# Fitting a nanobody to the helical face of a winged helix-turn-helix protein

A protein surface that mixes aromatic rings with polar groups poses a double problem: a binder must cover the rings closely while leaving the polar groups with partners, whether protein or water. The target here, a winged helix-turn-helix DNA-binding domain containing protein, presents such a surface, built mostly from helices.

Target sequence: MVGPGLTPTDTANVLFQAWTRPFAIQSDFARLNAAVIAMAASDGLITTRLAAGLYGRRWLITPTGLRRLYVLWAEHGGQPETIEEPSDAE

Starting nanobody (VHH) sequence: QVQLQESGGGLVQAGGSLRLSCAASGRTFSIKMMGWFRQAPGKEREFVATILVESGTTYYTDSVKGRFTISRDNAKNTVYLQMNSLKPDDTAVYYCAAITARTVQGANIQIQFYWGQGTQVTVSS

In silico complex, binder last:
């Protein structure tokens, strides 16, 4: 049994994808990230709205979502499994 | 892996201009976005400007719109930040950033974020 990831990294990945390559609401990416997508949509970070009264079938980032993405990156980007070169910093 | 090197920081009077440069090296073919963040003393790091590699689309934080311009030289894997009409509030260490992305586990995506070492910009009144 696999629980969905709700980490800042998982959220940033979903928001980045919605920003750069909007994805179908019925897609493998959407199914793999269902919990994050539900939270992001509930928080107004992504939407299917194309215009007033017009909704599509792809998740798009909202202006609020884009601002959230940059906050997440500023705070949590650079938490990779990076092996620092010990020669000059340590 | 990707390495980023910033340059062009310095001391400038309010109303002045500076241009920052950031050269990327290493596995640059996987870079999807480059940009600039900044951190003022005692504050958290904040977004300034980004440019998407594929489309050239740019985005700016509200406080710099109309004053700062991000651009990219594709041939040199270098991004620039032209900063005009500088204000004391723009004083900060400016960090170059890059994002790589790859598809994993079928259709999921993995993002790796890279930072430069930072360059100091000081705007005196």

The structures and binding effects described here come from computational prediction, and none has been measured. Residues are numbered sequentially along each chain, not by an antibody scheme. Each design makes one mutation in the incumbent, the best nanobody so far, and is compared with it.

## 1. K32R

K32, in the binder's CDR1, lies against the ring of target F16. With arginine in its place, the modelled interface improves, and this design becomes the incumbent.

The pose shifts, and R32 keeps the contact with target F16 while hydrogen-bonding to T20 and touching R21. The broad guanidinium group probably gains enough from packing and hydrogen bonding to offset the nearby positive charge of target R21.

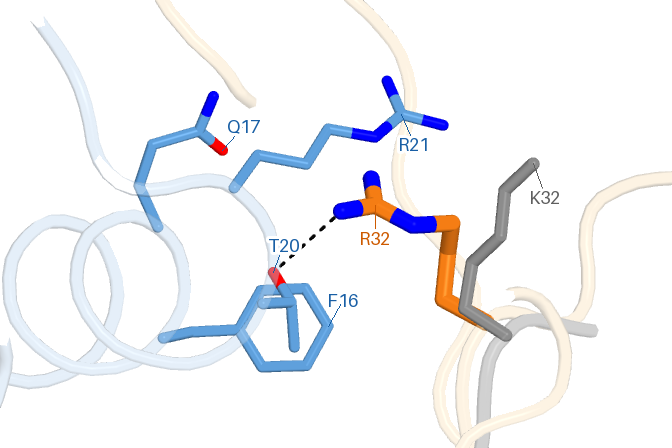
K32R beside target F16, Q17, T20 and R21, with the old side chain gray, the new one orange and target residues blue. Throughout, dashed lines are the polar contacts of just the one model drawn; the text follows the consensus of the predictions, so the two can differ.

## 2. A107G

This mutation removes the methyl group of A107, a CDR3 residue resting on target D28. The change is predicted to be tolerated but brings no gain, so alanine stays.

G107 only grazes target F29 and L32. Elsewhere, binder R27 forms a salt bridge with target E90 and binder M33 reaches target W19, which may compensate for the lost packing.

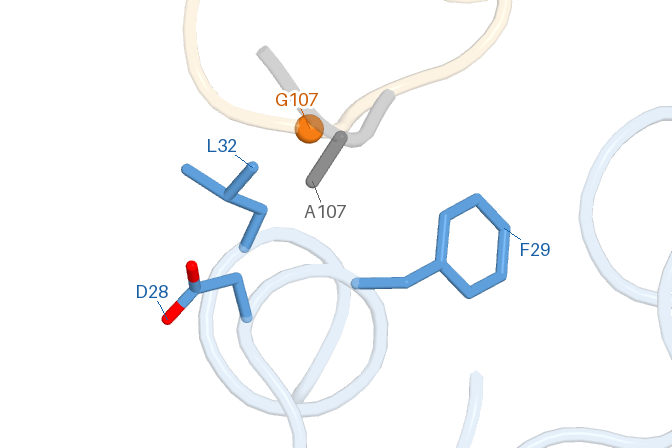
A107G beside target D28, F29 and L32.

## 3. Q110E

Q110 in CDR3 has no lasting contact with the target, and glutamate gives it a negative charge with little change of shape. The design ranks better, and E110 is carried forward.

The new residue merely brushes target N13, but binder M33, T50 and T57 now meet target F16, W73 and W19, respectively. The benefit may therefore be indirect, through closer seating on the aromatic surface.

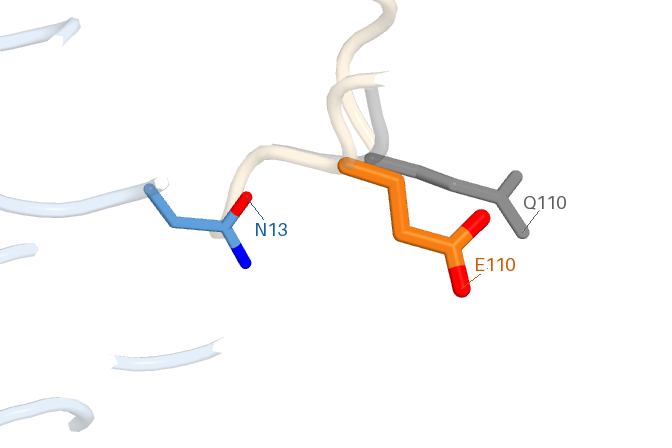
Q110E beside target N13.

## 4. F113Y

F113 in CDR3 sits against target W73 and H76. Adding a hydroxyl to its ring is predicted to be advantageous, and Y113 joins the incumbent.

Tyrosine keeps the same partners, while binder W115 trades target G77 for Q79. No hydrogen bond to the target appears for the hydroxyl, so the contacts leave the gain unexplained.

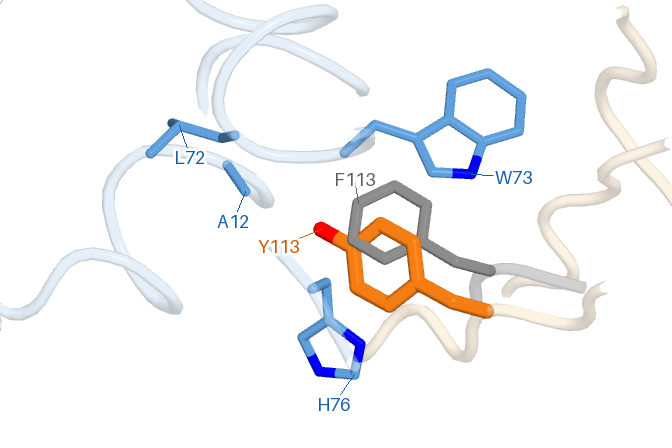
F113Y beside target A12, L72, W73 and H76.

## 5. M33I

The flexible M33 of CDR1 lies among target F16, W19, Y70 and W73. With the stiffer, β-branched isoleucine, the design ranks about the same, and the incumbent stands.

I33 exchanges target Y70 for T20. Binder Y59 also leaves Y70, instead touching and hydrogen-bonding to target W19, from which binder T57 withdraws. These gains and losses appear to cancel.

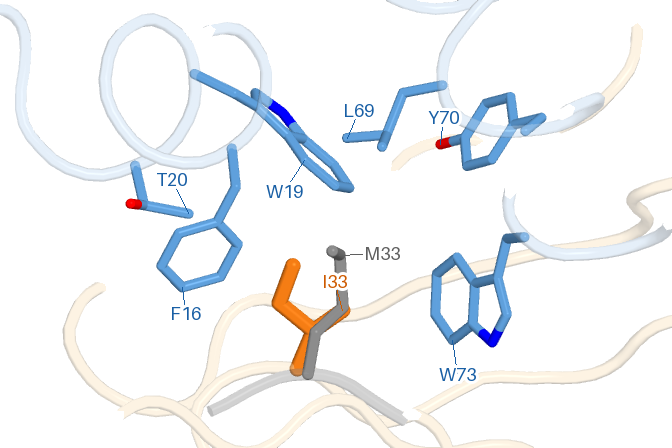
M33I among target F16, W19, T20, L69, Y70 and W73.

## 6. M33V

Binder M33, still in contact with target F16, W19, Y70 and W73, is now shortened to valine. The result is a predicted gain, and V33 is adopted.

Valine retains all those partners except Y70. Binder Y59 again moves from target Y70 to a hydrogen bond with W19, and binder W115 regains target G77, although binder L52 and T57 lose contacts. Since isoleucine produces much the same rearrangement without a gain, valine's smaller volume may be what suits this cluster of rings.

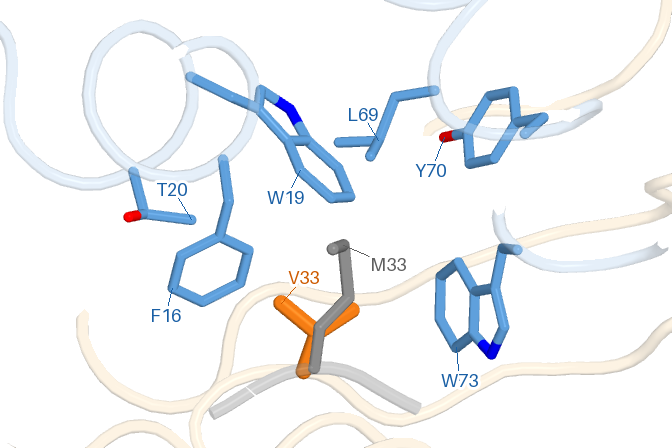
M33V among target F16, W19, T20, L69, Y70 and W73.

## 7. Y113I

Isoleucine replaces the ring of binder Y113, which lies against target W73 and H76. The modelled interface deteriorates sharply, and tyrosine is kept.

I113 touches target W73 and G77 but loses H76, and binder E44 comes near the like charge of target E75. A branched aliphatic group probably cannot reproduce the broad, flat face that tyrosine offers these rings.

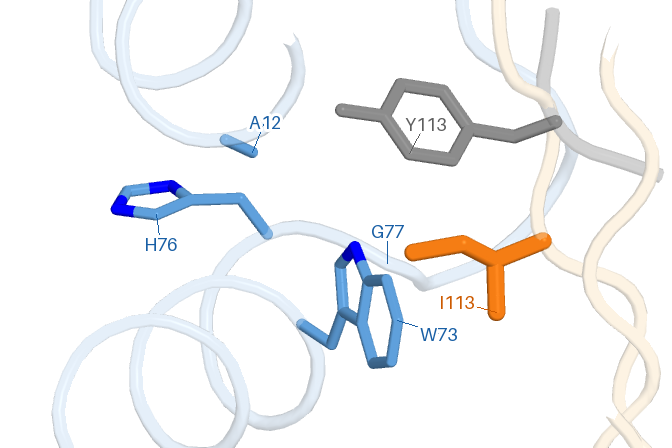
Y113I beside target A12, W73, H76 and G77.

## 8. Q112S

Q112 in CDR3, which has no persistent target partner, is trimmed to serine. The ranking is essentially unchanged, and the mutation is not retained.

S112 is equally uninvolved. Although its neighbours in the loop touch the target, this side chain seems to contribute little to recognition.

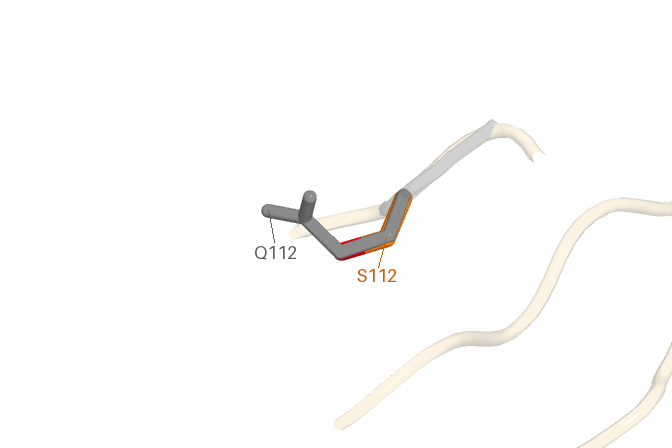
Q112S, with no target residue close enough to be drawn.

## 9. Y59K

Y59 in CDR2 contacts target W19 and L66 and hydrogen-bonds to W19. Lysine is predicted to be tolerated here, without displacing the incumbent.

K59 gives up target W19 and lies along L66 and Y70. Its methylene chain plausibly replaces some of the ring's nonpolar surface, and the hydrogen bond appears dispensable.

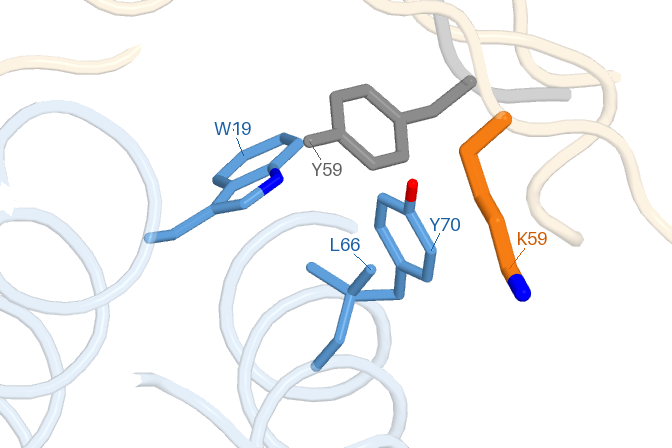
Y59K beside target W19, L66 and Y70.

## 10. T57N

In the incumbent, T57 of CDR2 no longer touches the target consistently. Changing it to asparagine gives neither a predicted gain nor a loss, so threonine remains.

N57 also finds no steady partner. Binder L52 recovers target T20 while binder Y59 loses its hydrogen bond to target W19, apparently an even exchange.

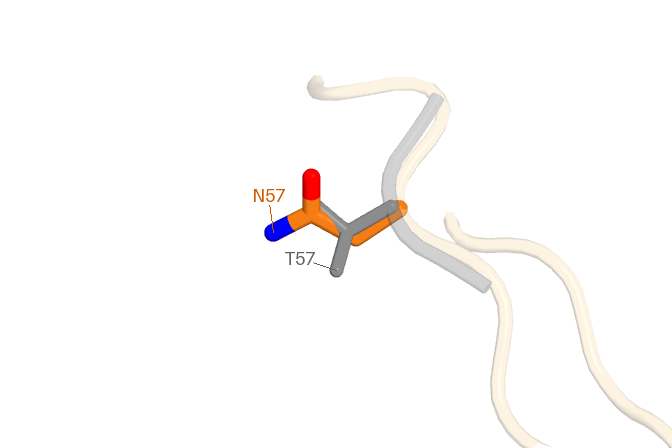
T57N, with no target residue near enough to be shown.

## 11. I99Y

I99 in CDR3 contacts both target F16 and W73, and this mutation puts a tyrosine ring in its place. The design ranks far worse and is discarded.

Y99 touches the same rings, but binder I111 loses its backbone hydrogen bond to target N13, merely resting against it, and binder W115 loses target A74. The extra bulk probably props the surfaces apart. An aromatic patch does not necessarily have room for another ring.

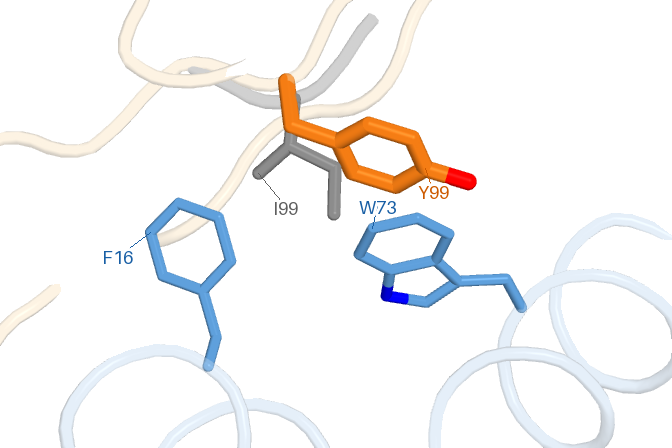
I99Y beside target F16 and W73.

## 12. Q105A

Q105 in CDR3 makes only glancing contact with target L32. Cutting it back to alanine leaves the modelled interface about as good as before, and the incumbent is unchanged.

A105 brushes the same leucine, which suggests that the glutamine amide does little for predicted binding.

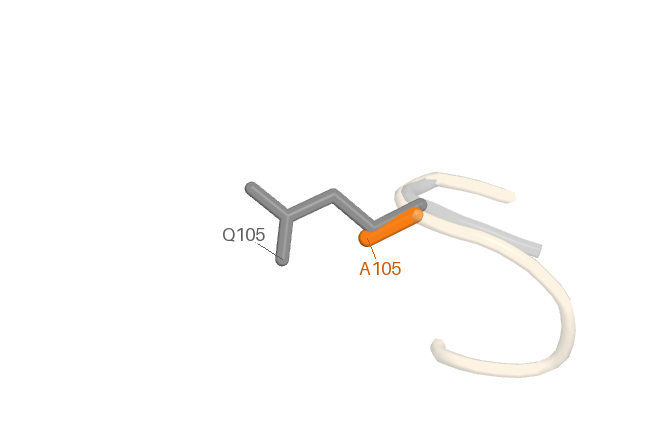
Q105A, with no target residue close enough to be drawn.

## 13. V33H

Binder V33 nestles against target F16, W19 and W73, and histidine introduces a larger, polar ring there. A large predicted loss follows, so valine stays.

H33 keeps target F16 and W73 and hydrogen-bonds to Y70, but loses W19. Binder R45 gains a hydrogen bond to the backbone of target A74, whereas binder Y59 and I111 lose theirs to target W19 and N13. The new bonds seemingly cannot repay the disturbance caused by fitting in the imidazole.

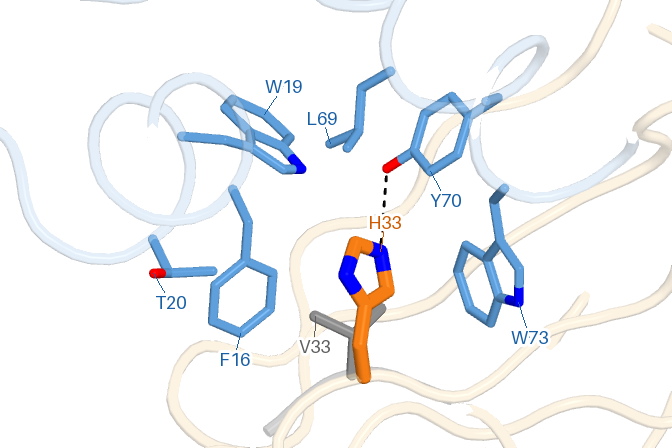
V33H among target F16, W19, T20, L69, Y70 and W73.

## 14. I99L

Leucine moves the branch point of binder I99, which rests on target F16 and W73, without altering its volume. This design ranks level with the incumbent, which keeps isoleucine.

L99 holds both partners, although binder V33 slips away from target F16. Set beside the tyrosine result, this suggests that moderate size and aliphatic character matter more here than exact branching.

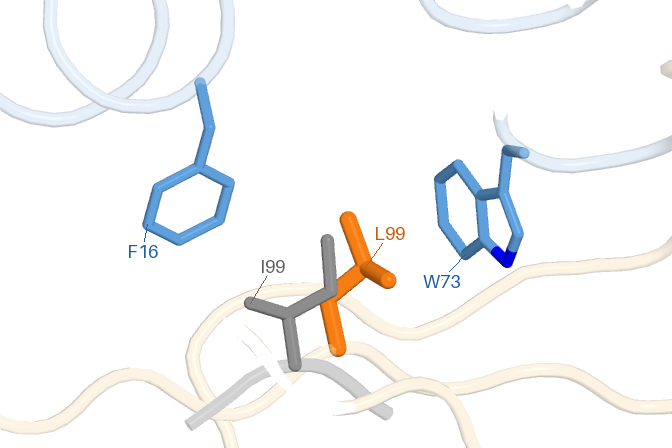
I99L beside target F16 and W73.

## 15. Y59R

Arginine replaces binder Y59, removing the phenol that hydrogen-bonds to target W19 and leans on W19 and L66. The mutation is predicted to be neutral and is not carried forward.

R59 touches only target L66, while binder T50 and L52 pick up target W19 and T20. As with lysine, a long side chain preserves the L66 contact, and nearby packing may make up the rest.

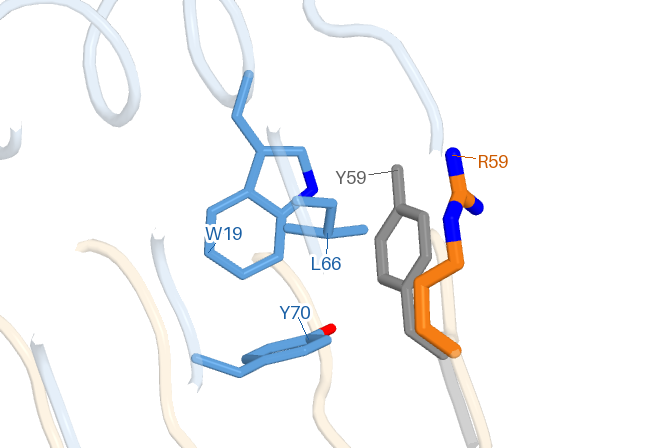
Y59R beside target W19, L66 and Y70.

## 16. Y113D

Binder Y113, in contact with target W73 and H76, becomes a short, charged aspartate. The modelled interface deteriorates, and the incumbent holds.

D113 still touches target W73 and adds a hydrogen bond to the backbone of G77, but H76 is lost, as is the backbone bond from binder I111 to target N13. The new bond may explain why aspartate costs less than isoleucine, though it does not seem to replace the ring.

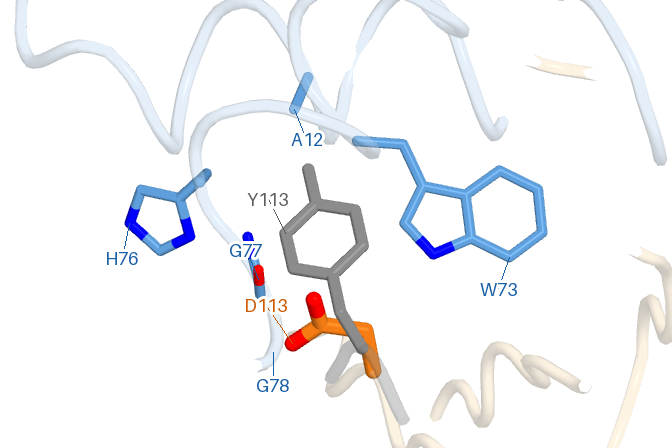
Y113D beside target A12, W73, H76, G77 and G78.

## 17. I109N

I109 in CDR3 fits against target N13, Q17 and F29, and asparagine swaps its hydrocarbon for an amide. The mutation is predicted to be severely damaging and is rejected.

N109 hydrogen-bonds to target Q17 and, through its backbone, to N13. However, the isoleucine's packing disappears, and binder A107 leaves target D28. Such bonds largely replace bonds to water, so they probably return less than the buried nonpolar surface provides.

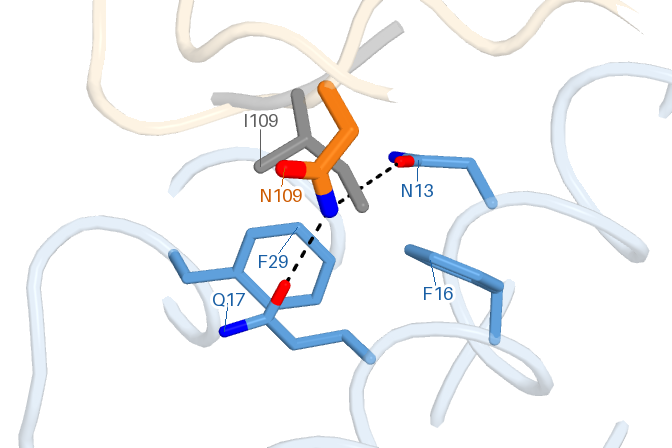
I109N beside target N13, F16, Q17 and F29.

## 18. Y113H

Histidine offers a smaller, more polar ring where binder Y113 meets target W73 and H76. The design ranks far worse, leaving tyrosine in place.

H113 touches and hydrogen-bonds to target W73 but misses H76. Binder I111 loses target A12 and its backbone bond to N13, and binder W115 loses target W73. A new hydrogen bond from binder R32 to target Q17 apparently cannot compensate. Aromaticity alone seems insufficient without the reach of a six-membered ring.

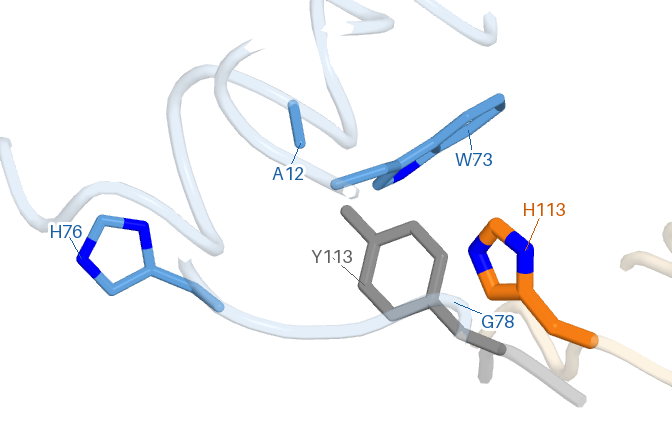
Y113H beside target A12, W73, H76 and G78.

## 19. V33L

Leucine adds one carbon to binder V33 and moves its branch outward, at the contact with target F16, W19 and W73. The predicted loss is large, and valine is retained.

L33 touches the same residues, so the contacts do not explain the result. One possibility is that its wider end crowds the rings in a way that flexible methionine and the β-branched residues largely avoid.

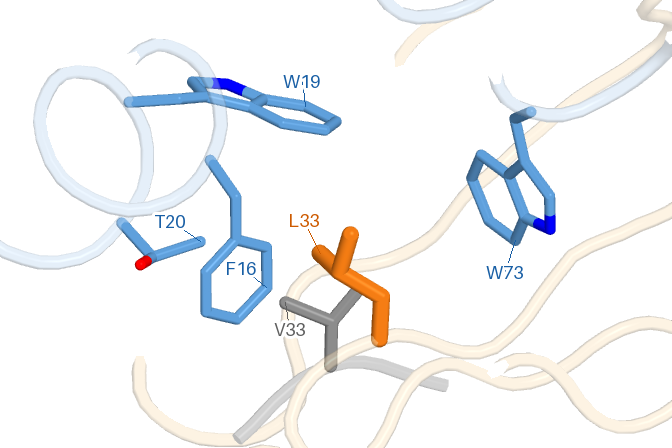
V33L beside target F16, W19, T20 and W73.

## The resulting nanobody

The best design overall is design 6, which carries K32R, M33V, Q110E and F113Y. It ranks far better than the starting nanobody, and its interface is predicted with confidence.

Final sequence: QVQLQESGGGLVQAGGSLRLSCAASGRTFSIRVMGWFRQAPGKEREFVATILVESGTTYYTDSVKGRFTISRDNAKNTVYLQMNSLKPDDTAVYYCAAITARTVQGANIEIQYYWGQGTQVTVSS

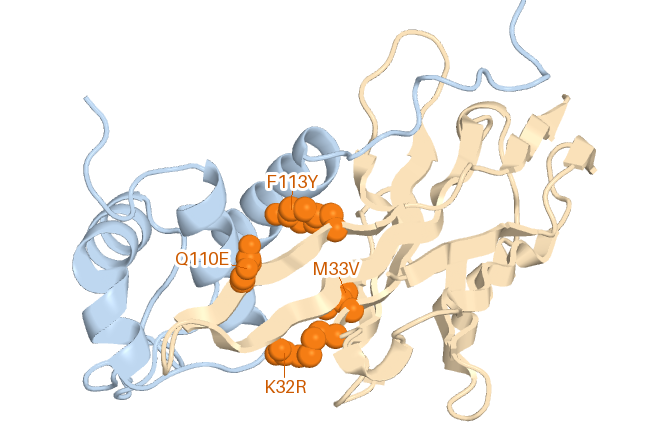
The whole final complex, with the target pale blue, the binder pale orange and side chains that differ from the start as orange spheres.

## What this target wants from a binder

The predictions favor closely fitted nonpolar side chains over target F16, W19 and W73. On the binder, this means a small valine at 33, a medium aliphatic residue at 99, and a large aromatic residue, preferably tyrosine, at 113 against target W73 and H76. They also favor hydrophobic isoleucine at 109 against target F29, arginine at 32 reaching target T20, and glutamate at 110. Binder framework residues F37, F47 and W115 extend the packing around target Y70 and W73, though none is tested by mutation.

Binder positions 57, 59, 105, 107 and 112 accept the substitutions tried, without predicted benefit. The predictions disfavor leucine or histidine at 33, tyrosine at 99, asparagine at 109, and isoleucine, aspartate or histidine at 113. Several of these also break the backbone hydrogen bond from binder I111 to target N13, which appears worth preserving. At the core of this modelled interface, a new hydrogen bond does not make up for a poorer fit.